# Designing a minibinder against an FHA domain-containing protein

The target was an FHA domain-containing protein from Myxococcota.

Target sequence: MMPLPGGASRATLSGPTGIFTVHPGVEVRAGRDGATCMIALSEPRVSGTHASLKLEAGQLFVRDEGSNNGTYVNGQRTAAAVWTPVPPGASLRFGPVEFSVRLE

Starting binder sequence: NILRRRLTRRERRMIRIVERLMLRRMRRYGLPGPGYTREMDYMVYFFYFMMKYMGIPARQARRYFLVYWRANRRRLQ

Predicted complex (target, then binder):
Amino acid sequence: MMPLPGGASRATLSGPTGIFTVHPGVEVRAGRDGATCMIALSEPRVSGTHASLKLEAGQLFVRDEGSNNGTYVNGQRTAAAVWTPVPPGASLRFGPVEFSVRLE
Amino acid sequence: NILRRRLTRRERRMIRIVERLMLRRMRRYGLPGPGYTREMDYMVYFFYFMMKYMGIPARQARRYFLVYWRANRRRLQ
């Protein structure tokens, strides 16, 4: 089910390095490269451009960008270059860095 | 340090373009909406367009956002 356009949705990633948000209609990157990644992760085992995130129709999605140590949703390694849904309350992990996800 | 100087004409033009893109995208999704922190909502979209369309790194985009927000928050809220 797709929420109506204009619905006030937001995804919050809460983890050891802080809290990040993903807003509708913007694709954000997560990774070590602070120049290109809005979600900047300083952990050496996270790739420079590790993953992308988007909030589309009220659903959070993650895409691994060919990372060395993988992207995991609820402990399951995602396929590279494929958008994988991240359900509310899921764990989302970039290499060793884990976040809990809340949708609002 | 742009926080302590006047913006150039080129910088002001860039910020106006980013503002237009940001506001159009936010309107498509009904933002700002109830229960949102208005500054954070604008900051996320401002950063997105600064980084993606203007090639401005995140640290500098934050500096431009601070200048933009101080000048515009009353009008936007």
């Amino acid at each position: 089910m797709m929420p109506l356009p204009g619905g006030a949705s937001r995804a919050t990633l809460s983890g050891p390095t802080g809290i990040f948000t993903v807003h509708p209609g913007v694709e954000v990157r997560a990774g070590r490269d602070g120049a290109t990644c809005m979600i900047a992760l300083s952990e050496p085992r996270v790739s420079g451009t590790h993953a992308s995130l988007k909030l589309e129709a009220g659903q959070l999605f993650v895409r691994d960008e060919g990372s060395n140590n993988g992207t995991y949703v609820n402990g399951q390694r995602t396929a590279a270059a494929v958008w994988t849904p991240v359900p509310p309350g899921a764990s989302l992990r970039f290499g060793p860095v884990e976040f809990s996800v809340r949708l609002e | 340090n742009i926080l302590r100087r006047r913006l150039t004409r080129r910088e002001r033009r860039m910020i106006r373009i980013v503002e237009r893109l940001m506001l159009r995208r936010m309107r498509r999704y009904g933002l700002p909406g109830p229960g949102y922190t208005r500054e954070m909502d604008y900051m996320v979209y401002f950063f997105y367009f600064m980084m993606k369309y203007m090639g401005i790194p995140a640290r500098q985009a934050r500096r431009y956002f601070l200048v933009y927000w101080r000048a515009n928050r009353r009008r936007l809220q």

All structures and binding effects described here were predicted by computation, and none was measured.

## Helix 2 and its neighboring segments

The first variant combined L31E, in the binder's loop after helix 1, with Y48F in helix 2. Leu31 had only grazed target His23 and Pro24, while Tyr48 had rested against target Val26 and Glu27. The pair was predicted to destabilize the complex greatly, and no reliable binding arrangement emerged. Either the new charge or the missing hydroxyl could have been responsible.

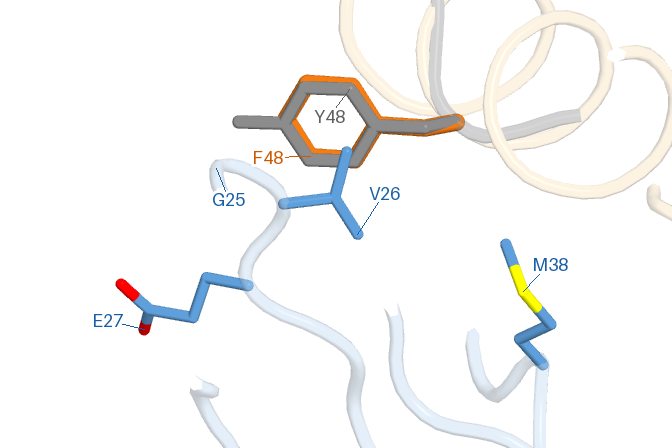
Y48F laid onto the earlier design's pose near target Val26 and Glu27, with the old side chain gray, the new one orange and target residues blue. The close-ups each come from a single predicted structure, whose polar contacts are dashed; the description keeps to bonds found in a majority of the models.

Next, the starting design received M40E in helix 2 and R59N in helix 3. Met40 had brushed target Thr21 and His23, and Arg59 had made no lasting contact. This variant was predicted to stabilize the complex and became the best design so far. Glu40 formed a hydrogen bond with target Thr21, while binder Val44 and Ala58 gained packing against target Met38 and Ala35, respectively. A carboxylate plausibly suited the threonine hydroxyl better than methionine had, although Asn59, still without a steady partner, may also have contributed.

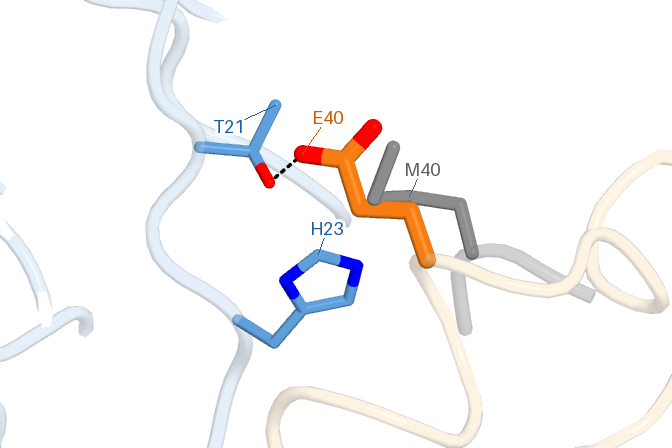
M40E beside target Thr21 and His23.

Y36Q replaced a binder loop tyrosine that had lain against target Ser9 and Arg10. The predicted stability of the complex was about the same, and the edit was not kept. Gln36 made only glancing contact with target Arg10, suggesting that the ring's packing had added little.

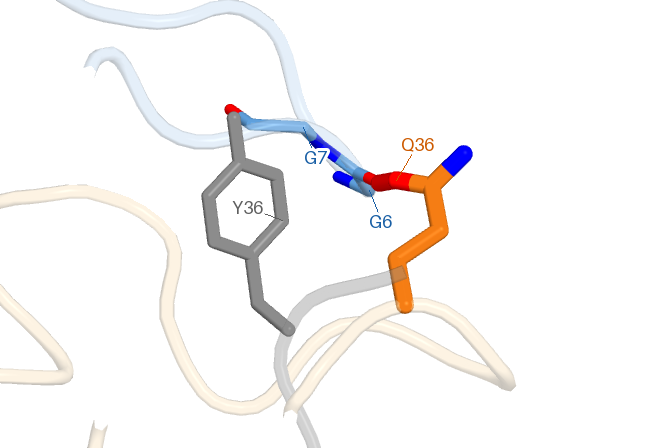
Y36Q near target Gly6 and Gly7, with the old binder laid onto the new pose.

In helix 2, F47M changed a phenylalanine that had leaned on target Met38. The edit was predicted to stabilize the complex and was carried forward. Met47 kept the same partner, while binder Ala58 stopped packing against target Ala35. A flexible chain may have fitted the target methionine better than a rigid ring, but the contacts alone did not explain the gain.

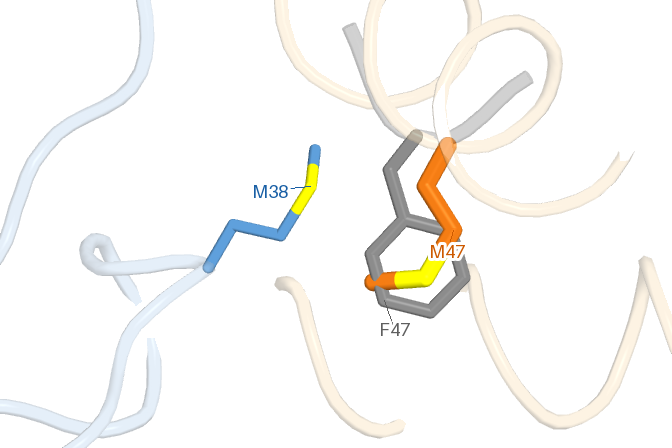
F47M beside target Met38.

Y48N in helix 2 came with A58P in helix 3. Tyr48 had covered target Val26 and Glu27, and Ala58 had shared a backbone hydrogen bond with target Ala35. A large destabilization was predicted, and the binder could not be placed with confidence. Asparagine lacks the ring's broad surface, and proline lacks a backbone amide hydrogen, so either edit could have removed an important interaction.

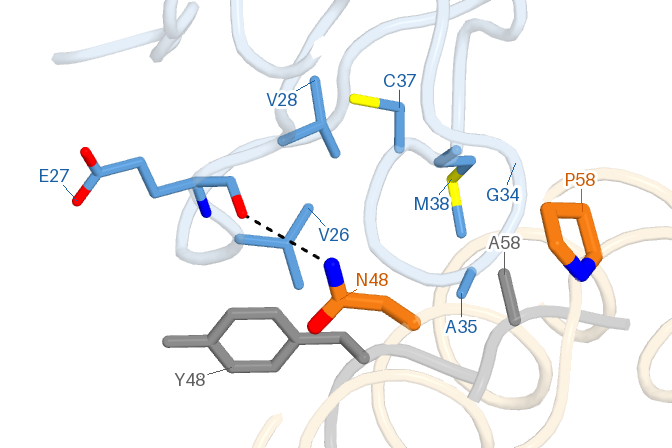
Y48N and A58P with target Val26, Glu27, Ala35 and Met38.

Y48K changed only that binder tyosine, the partner of target Val26 and Glu27. It was predicted to destabilize the complex severely, again leaving no dependable pose. Lysine could in principle pair with a glutamate, but this patch apparently needed the tyrosine's flat ring, and perhaps its hydroxyl.

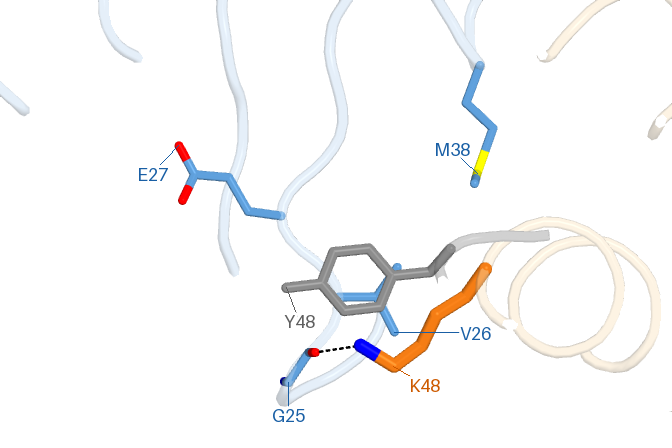
Y48K near target Val26 and Glu27.

The next variant joined D41I in helix 2 to P57A in the following loop. Asp41 had formed a salt bridge with target Arg10 and had both hydrogen-bonded to and packed against target His23. Pro57 had rested on target Ala35. Together the edits were predicted to destabilize the complex greatly. The binder shifted, with Ile41 hardly reaching target His23 and Ala57 still meeting target Ala35. Losing the aspartate's polar interactions seemed the likelier cause, since isoleucine offers neither charge nor side-chain hydrogen bonds.

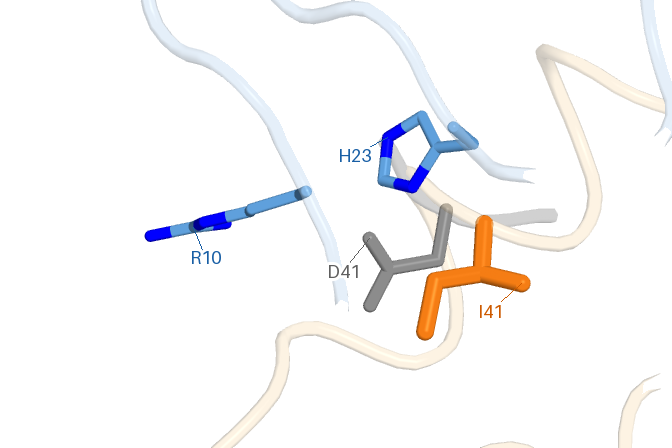
D41I with target Arg10 and His23.

## Helix 1 and the loop facing target Arg10

P32L and Y36I both lay in the loop between binder helices 1 and 2. Pro32 had no regular partner, and in the best design so far Tyr36 made a backbone hydrogen bond to target Arg10. The pair was predicted to stabilize the complex, and both edits were kept. Ile36 preserved that bond, and Leu32 made no steady contact. Binder Leu31 now settled against target Pro24, while binder Met51 lost its packing on target Thr36. The benefit may have come from a change in loop shape, though neither edit could be credited alone.

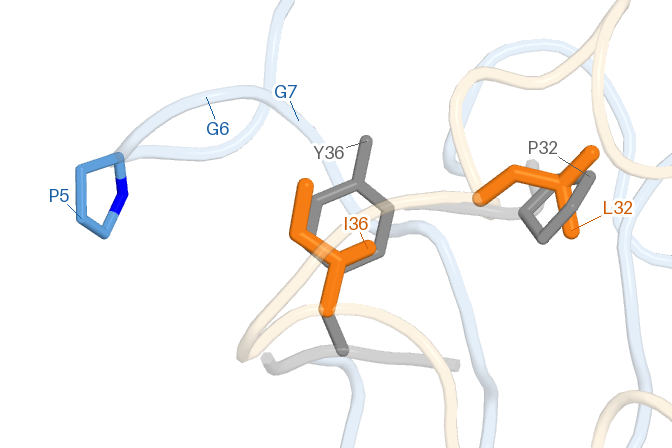
Y36I and P32L with target Pro5, Gly6 and Gly7.

R25L and R38S replaced arginines in helix 1 and the loop. Arg25 had hydrogen-bonded to the backbone of target Gly25. Arg38 had formed a salt bridge with target Glu104 while lying against the like-charged target Arg10. The variant was predicted to destabilize the complex. Leu25 packed against target Gly25, but Ser38 found no partner. The binder also lost the Ile36 backbone bond and some packing by Asp41 and Val44, despite gains at Tyr48 and Met51. Arg38 may have helped hold the loop in place, even beside another positive charge.

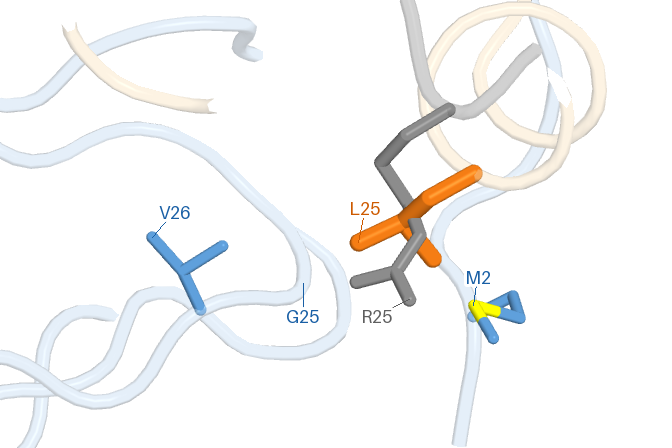
R25L near target Gly25 and Val26.

L31Y put a larger side chain where the loop leucine had touched target Pro24. Destabilization was predicted. Yet Tyr31 reached target Ala8, Arg10, His23 and Pro24 and hydrogen-bonded to the backbone of target Ser9. Elsewhere, binder Met51 regained target Thr36, and binder Val44 lost target Met38. Accommodating the ring may have disturbed the seating of helix 2, so that richer local contacts did not make a better interface.

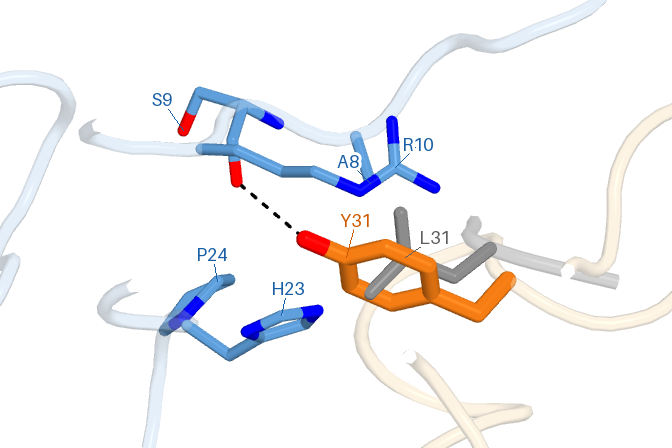
L31Y among target Ala8, Ser9, Arg10, His23 and Pro24.

## Around target His23, Pro24 and Gly25

R25M was paired with D41E. Binder Arg25 had bonded to the backbone of target Gly25, and binder Asp41 had engaged target Arg10 and His23. These edits were predicted to destabilize the complex strongly. Met25 lay against target Gly25, while Glu41 merely skimmed target His23 and made no salt bridge. The binder's loop also lost its hold on target Arg10 and Glu104. Since glutamate kept the charge, the shorter reach of aspartate probably mattered, although position 41 was never changed alone.

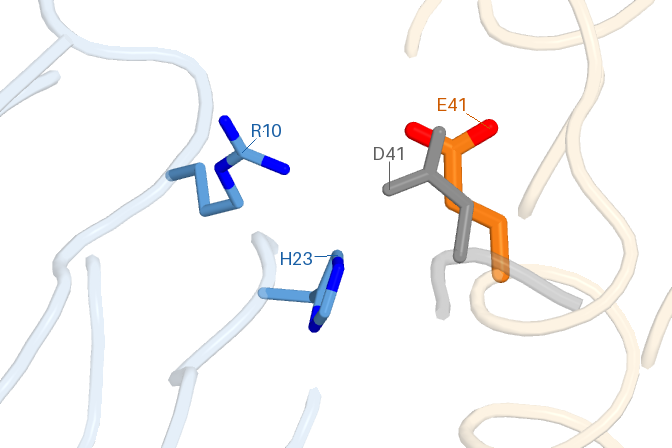
D41E with target Arg10 and His23.

Within helix 2, M43Q changed a residue with no consistent target contact, and V44P changed one that had sat against target His23 and Met38. The pair was predicted to leave stability essentially unchanged and was not adopted. Gln43 remained unengaged, Pro44 kept only target His23, and binder Glu40 lost its bond to target Thr21. Proline often disrupts helices, but here its compact nonpolar ring may have stood in for valine.

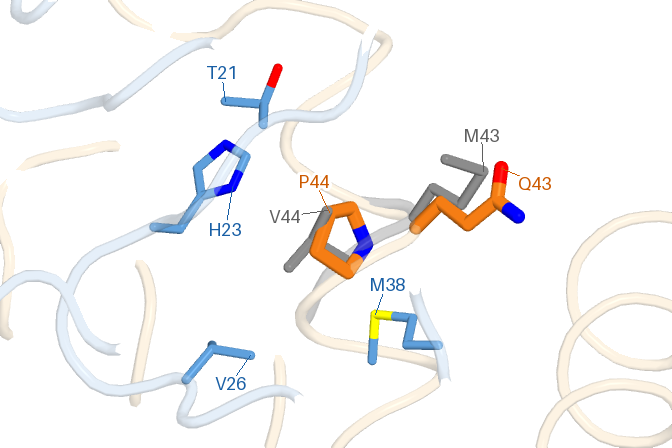
V44P and M43Q near target Thr21, His23 and Met38.

L31V shortened the loop residue resting on target Pro24, while M51F altered a helix 2 residue at the fringe of target Ala35, Thr36 and Met38. The combination was predicted to destabilize the complex. Val31 only brushed target Ser9, whereas Phe51 packed against target Thr36 and helix 3 gained contacts. These gains may not have repaid the losses, which included binder Glu40's bond to target Thr21 and binder Val44's contact with target Met38.

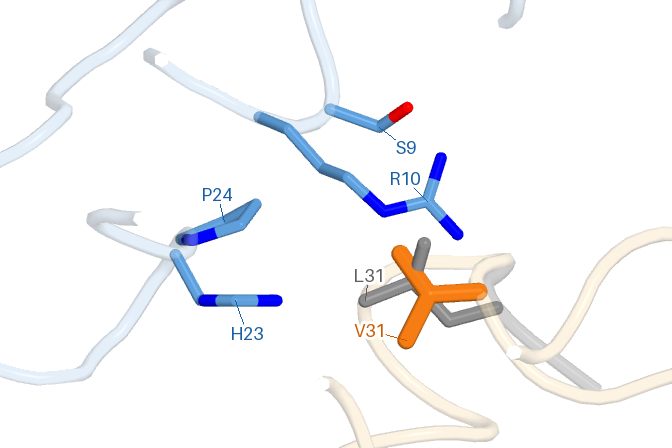
L31V near target Ser9, His23 and Pro24.

Y29H in helix 1 accompanied R62M in helix 3. Tyr29 had lain across target Pro24 and Gly25, and Arg62 had hydrogen-bonded to the backbone of target Met38. The prediction was a less stable complex. His29 retained the tyrosine's partners, but Met62 made no lasting contact, and binder Val44 again lost target Met38. The missing arginine bond was a plausible cause, as was poorer packing by the smaller ring.

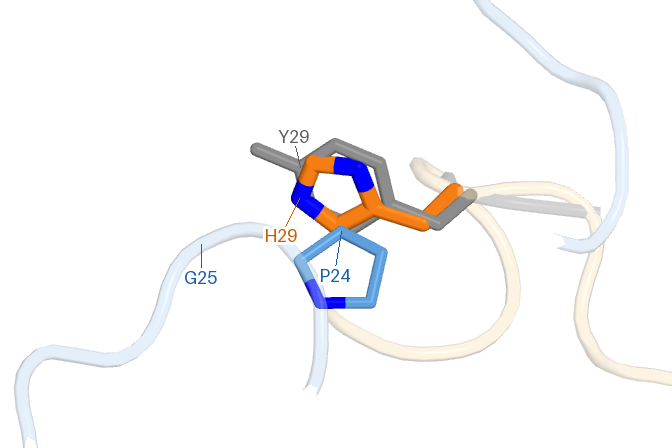
Y29H beside target Pro24 and Gly25.

R25D reversed the charge of the helix 1 residue bonded to target Gly25, and L31I reshaped the loop residue touching target Pro24. The variant was predicted neither to stabilize nor to destabilize the complex appreciably, so the best design so far stayed in place. Asp25 had no steady partner, and Ile31 lightly touched target Ser9 and His23. The original contacts therefore seemed dispensable, which pointed toward R38S and D41E as the costly edits in the earlier pairs involving binder Arg25.

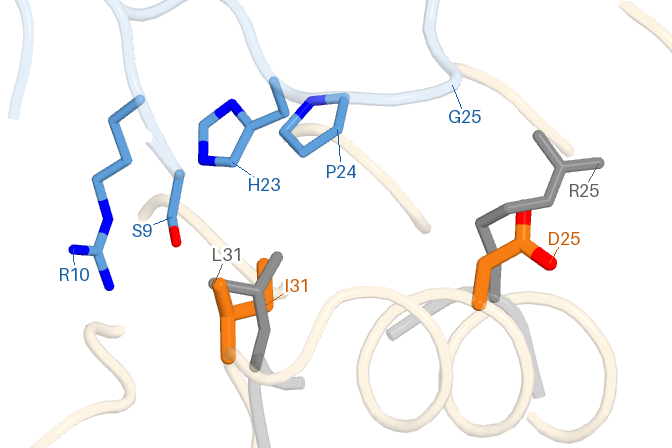
L31I and R25D with target Ser9, His23, Pro24 and Gly25.

## The flanks at target Ala35 and Pro24

V44S in helix 2 was combined with A58L in helix 3. Val44 had contacted target His23 and Met38, and Ala58 had made its backbone bond to target Ala35. The edits were predicted to destabilize the complex. Ser44 packed against and hydrogen-bonded to target His23 but no longer met Met38. Leu58 spread over target Ala35 through Met38 without the backbone bond, and binder Pro57 lost target Ala35. The bulkier leucine may have prevented close backbone approach, though the polar serine could also have carried a cost.

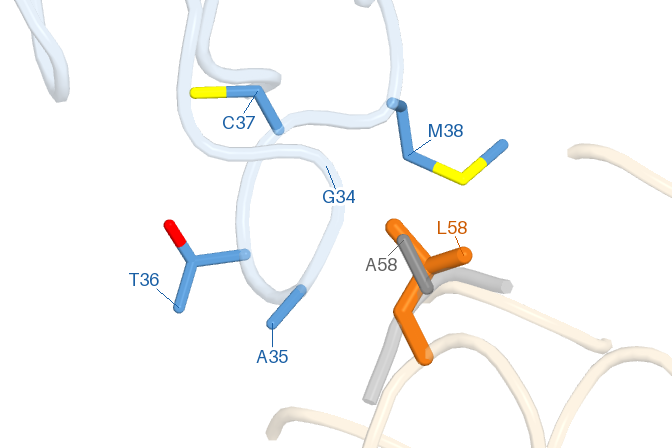
A58L alongside target Gly34 through Met38.

P57I and A58E changed adjacent binder residues at the entrance to helix 3, which had held target Ala35 by packing and by a backbone bond, respectively. The complex was predicted to be greatly destabilized. Ile57 still touched target Ala35, but Glu58 bonded to the backbone of target Gly34 instead and packed against Gly34 and Met38. Binder Val44 lost target Met38. A rigid proline followed by a small alanine may have been what aligned this segment.

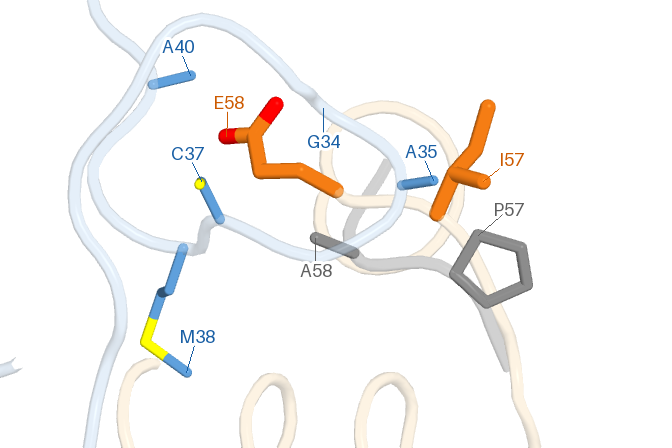
A58E and P57I near target Gly34, Ala35 and Met38.

Y29I in helix 1 came with R38E in the loop. Tyr29 had covered target Pro24 and Gly25, while Arg38 had lain against target Arg10 and paired with target Glu104. This variant was predicted to destabilize the complex sharply. Ile29 scarcely reached target Pro24, Glu38 had no stable contact, and binder Ile36 lost its bond to target Arg10. Removing the ring and replacing a salt bridge with possible repulsion could each have contributed.

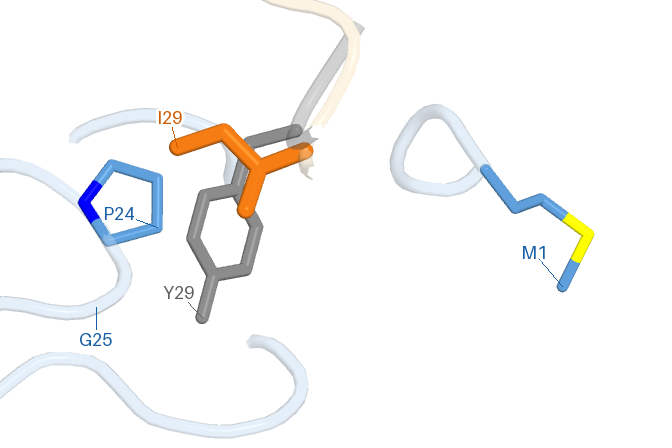
Y29I beside target Pro24 and Gly25.

## The whole interface

The best design overall carried P32L, Y36I, M40E, F47M and R59N. It was predicted to form a far more stable complex than the starting design, with a confidently modelled interface.

Final binder sequence: NILRRRLTRRERRMIRIVERLMLRRMRRYGLLGPGITREEDYMVYFMYFMMKYMGIPANQARRYFLVYWRANRRRLQ

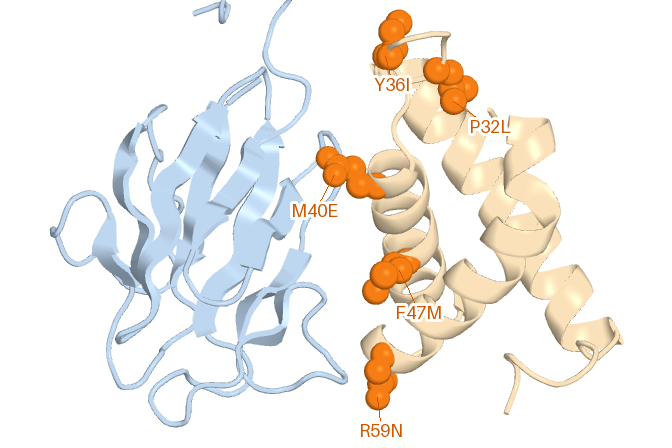
The final complex, with the target pale blue, the binder pale orange and side chains that differ from the start as orange spheres.

The predictions favored an interface built around binder helix 2, with tyrosine at 48 against target Val26 and a short aspartate at 41 engaging target Arg10 and His23. Methionine was preferred to phenylalanine at binder position 47, beside target Met38. Glutamate at 40, facing target Thr21, and a compact nonpolar residue at 44 had support only from paired edits. Binder Tyr45 contacted target His23, Pro24 and Val26 but was never varied.

Around that helix, the predictions appeared to favor binder Tyr29 over target Pro24, Arg38 within reach of target Glu104, Pro57 and a small Ala58 against target Ala35, and Arg62 at the backbone of target Met38, all inferred from combined edits. Binder positions 25 and 36 were more tolerant, and 31 accepted leucine or isoleucine. The predictions argued against replacing binder Tyr48 or Asp41, removing the positive charge at 38, or adding bulk at 31 or 58, where extra contacts came with lower predicted stability.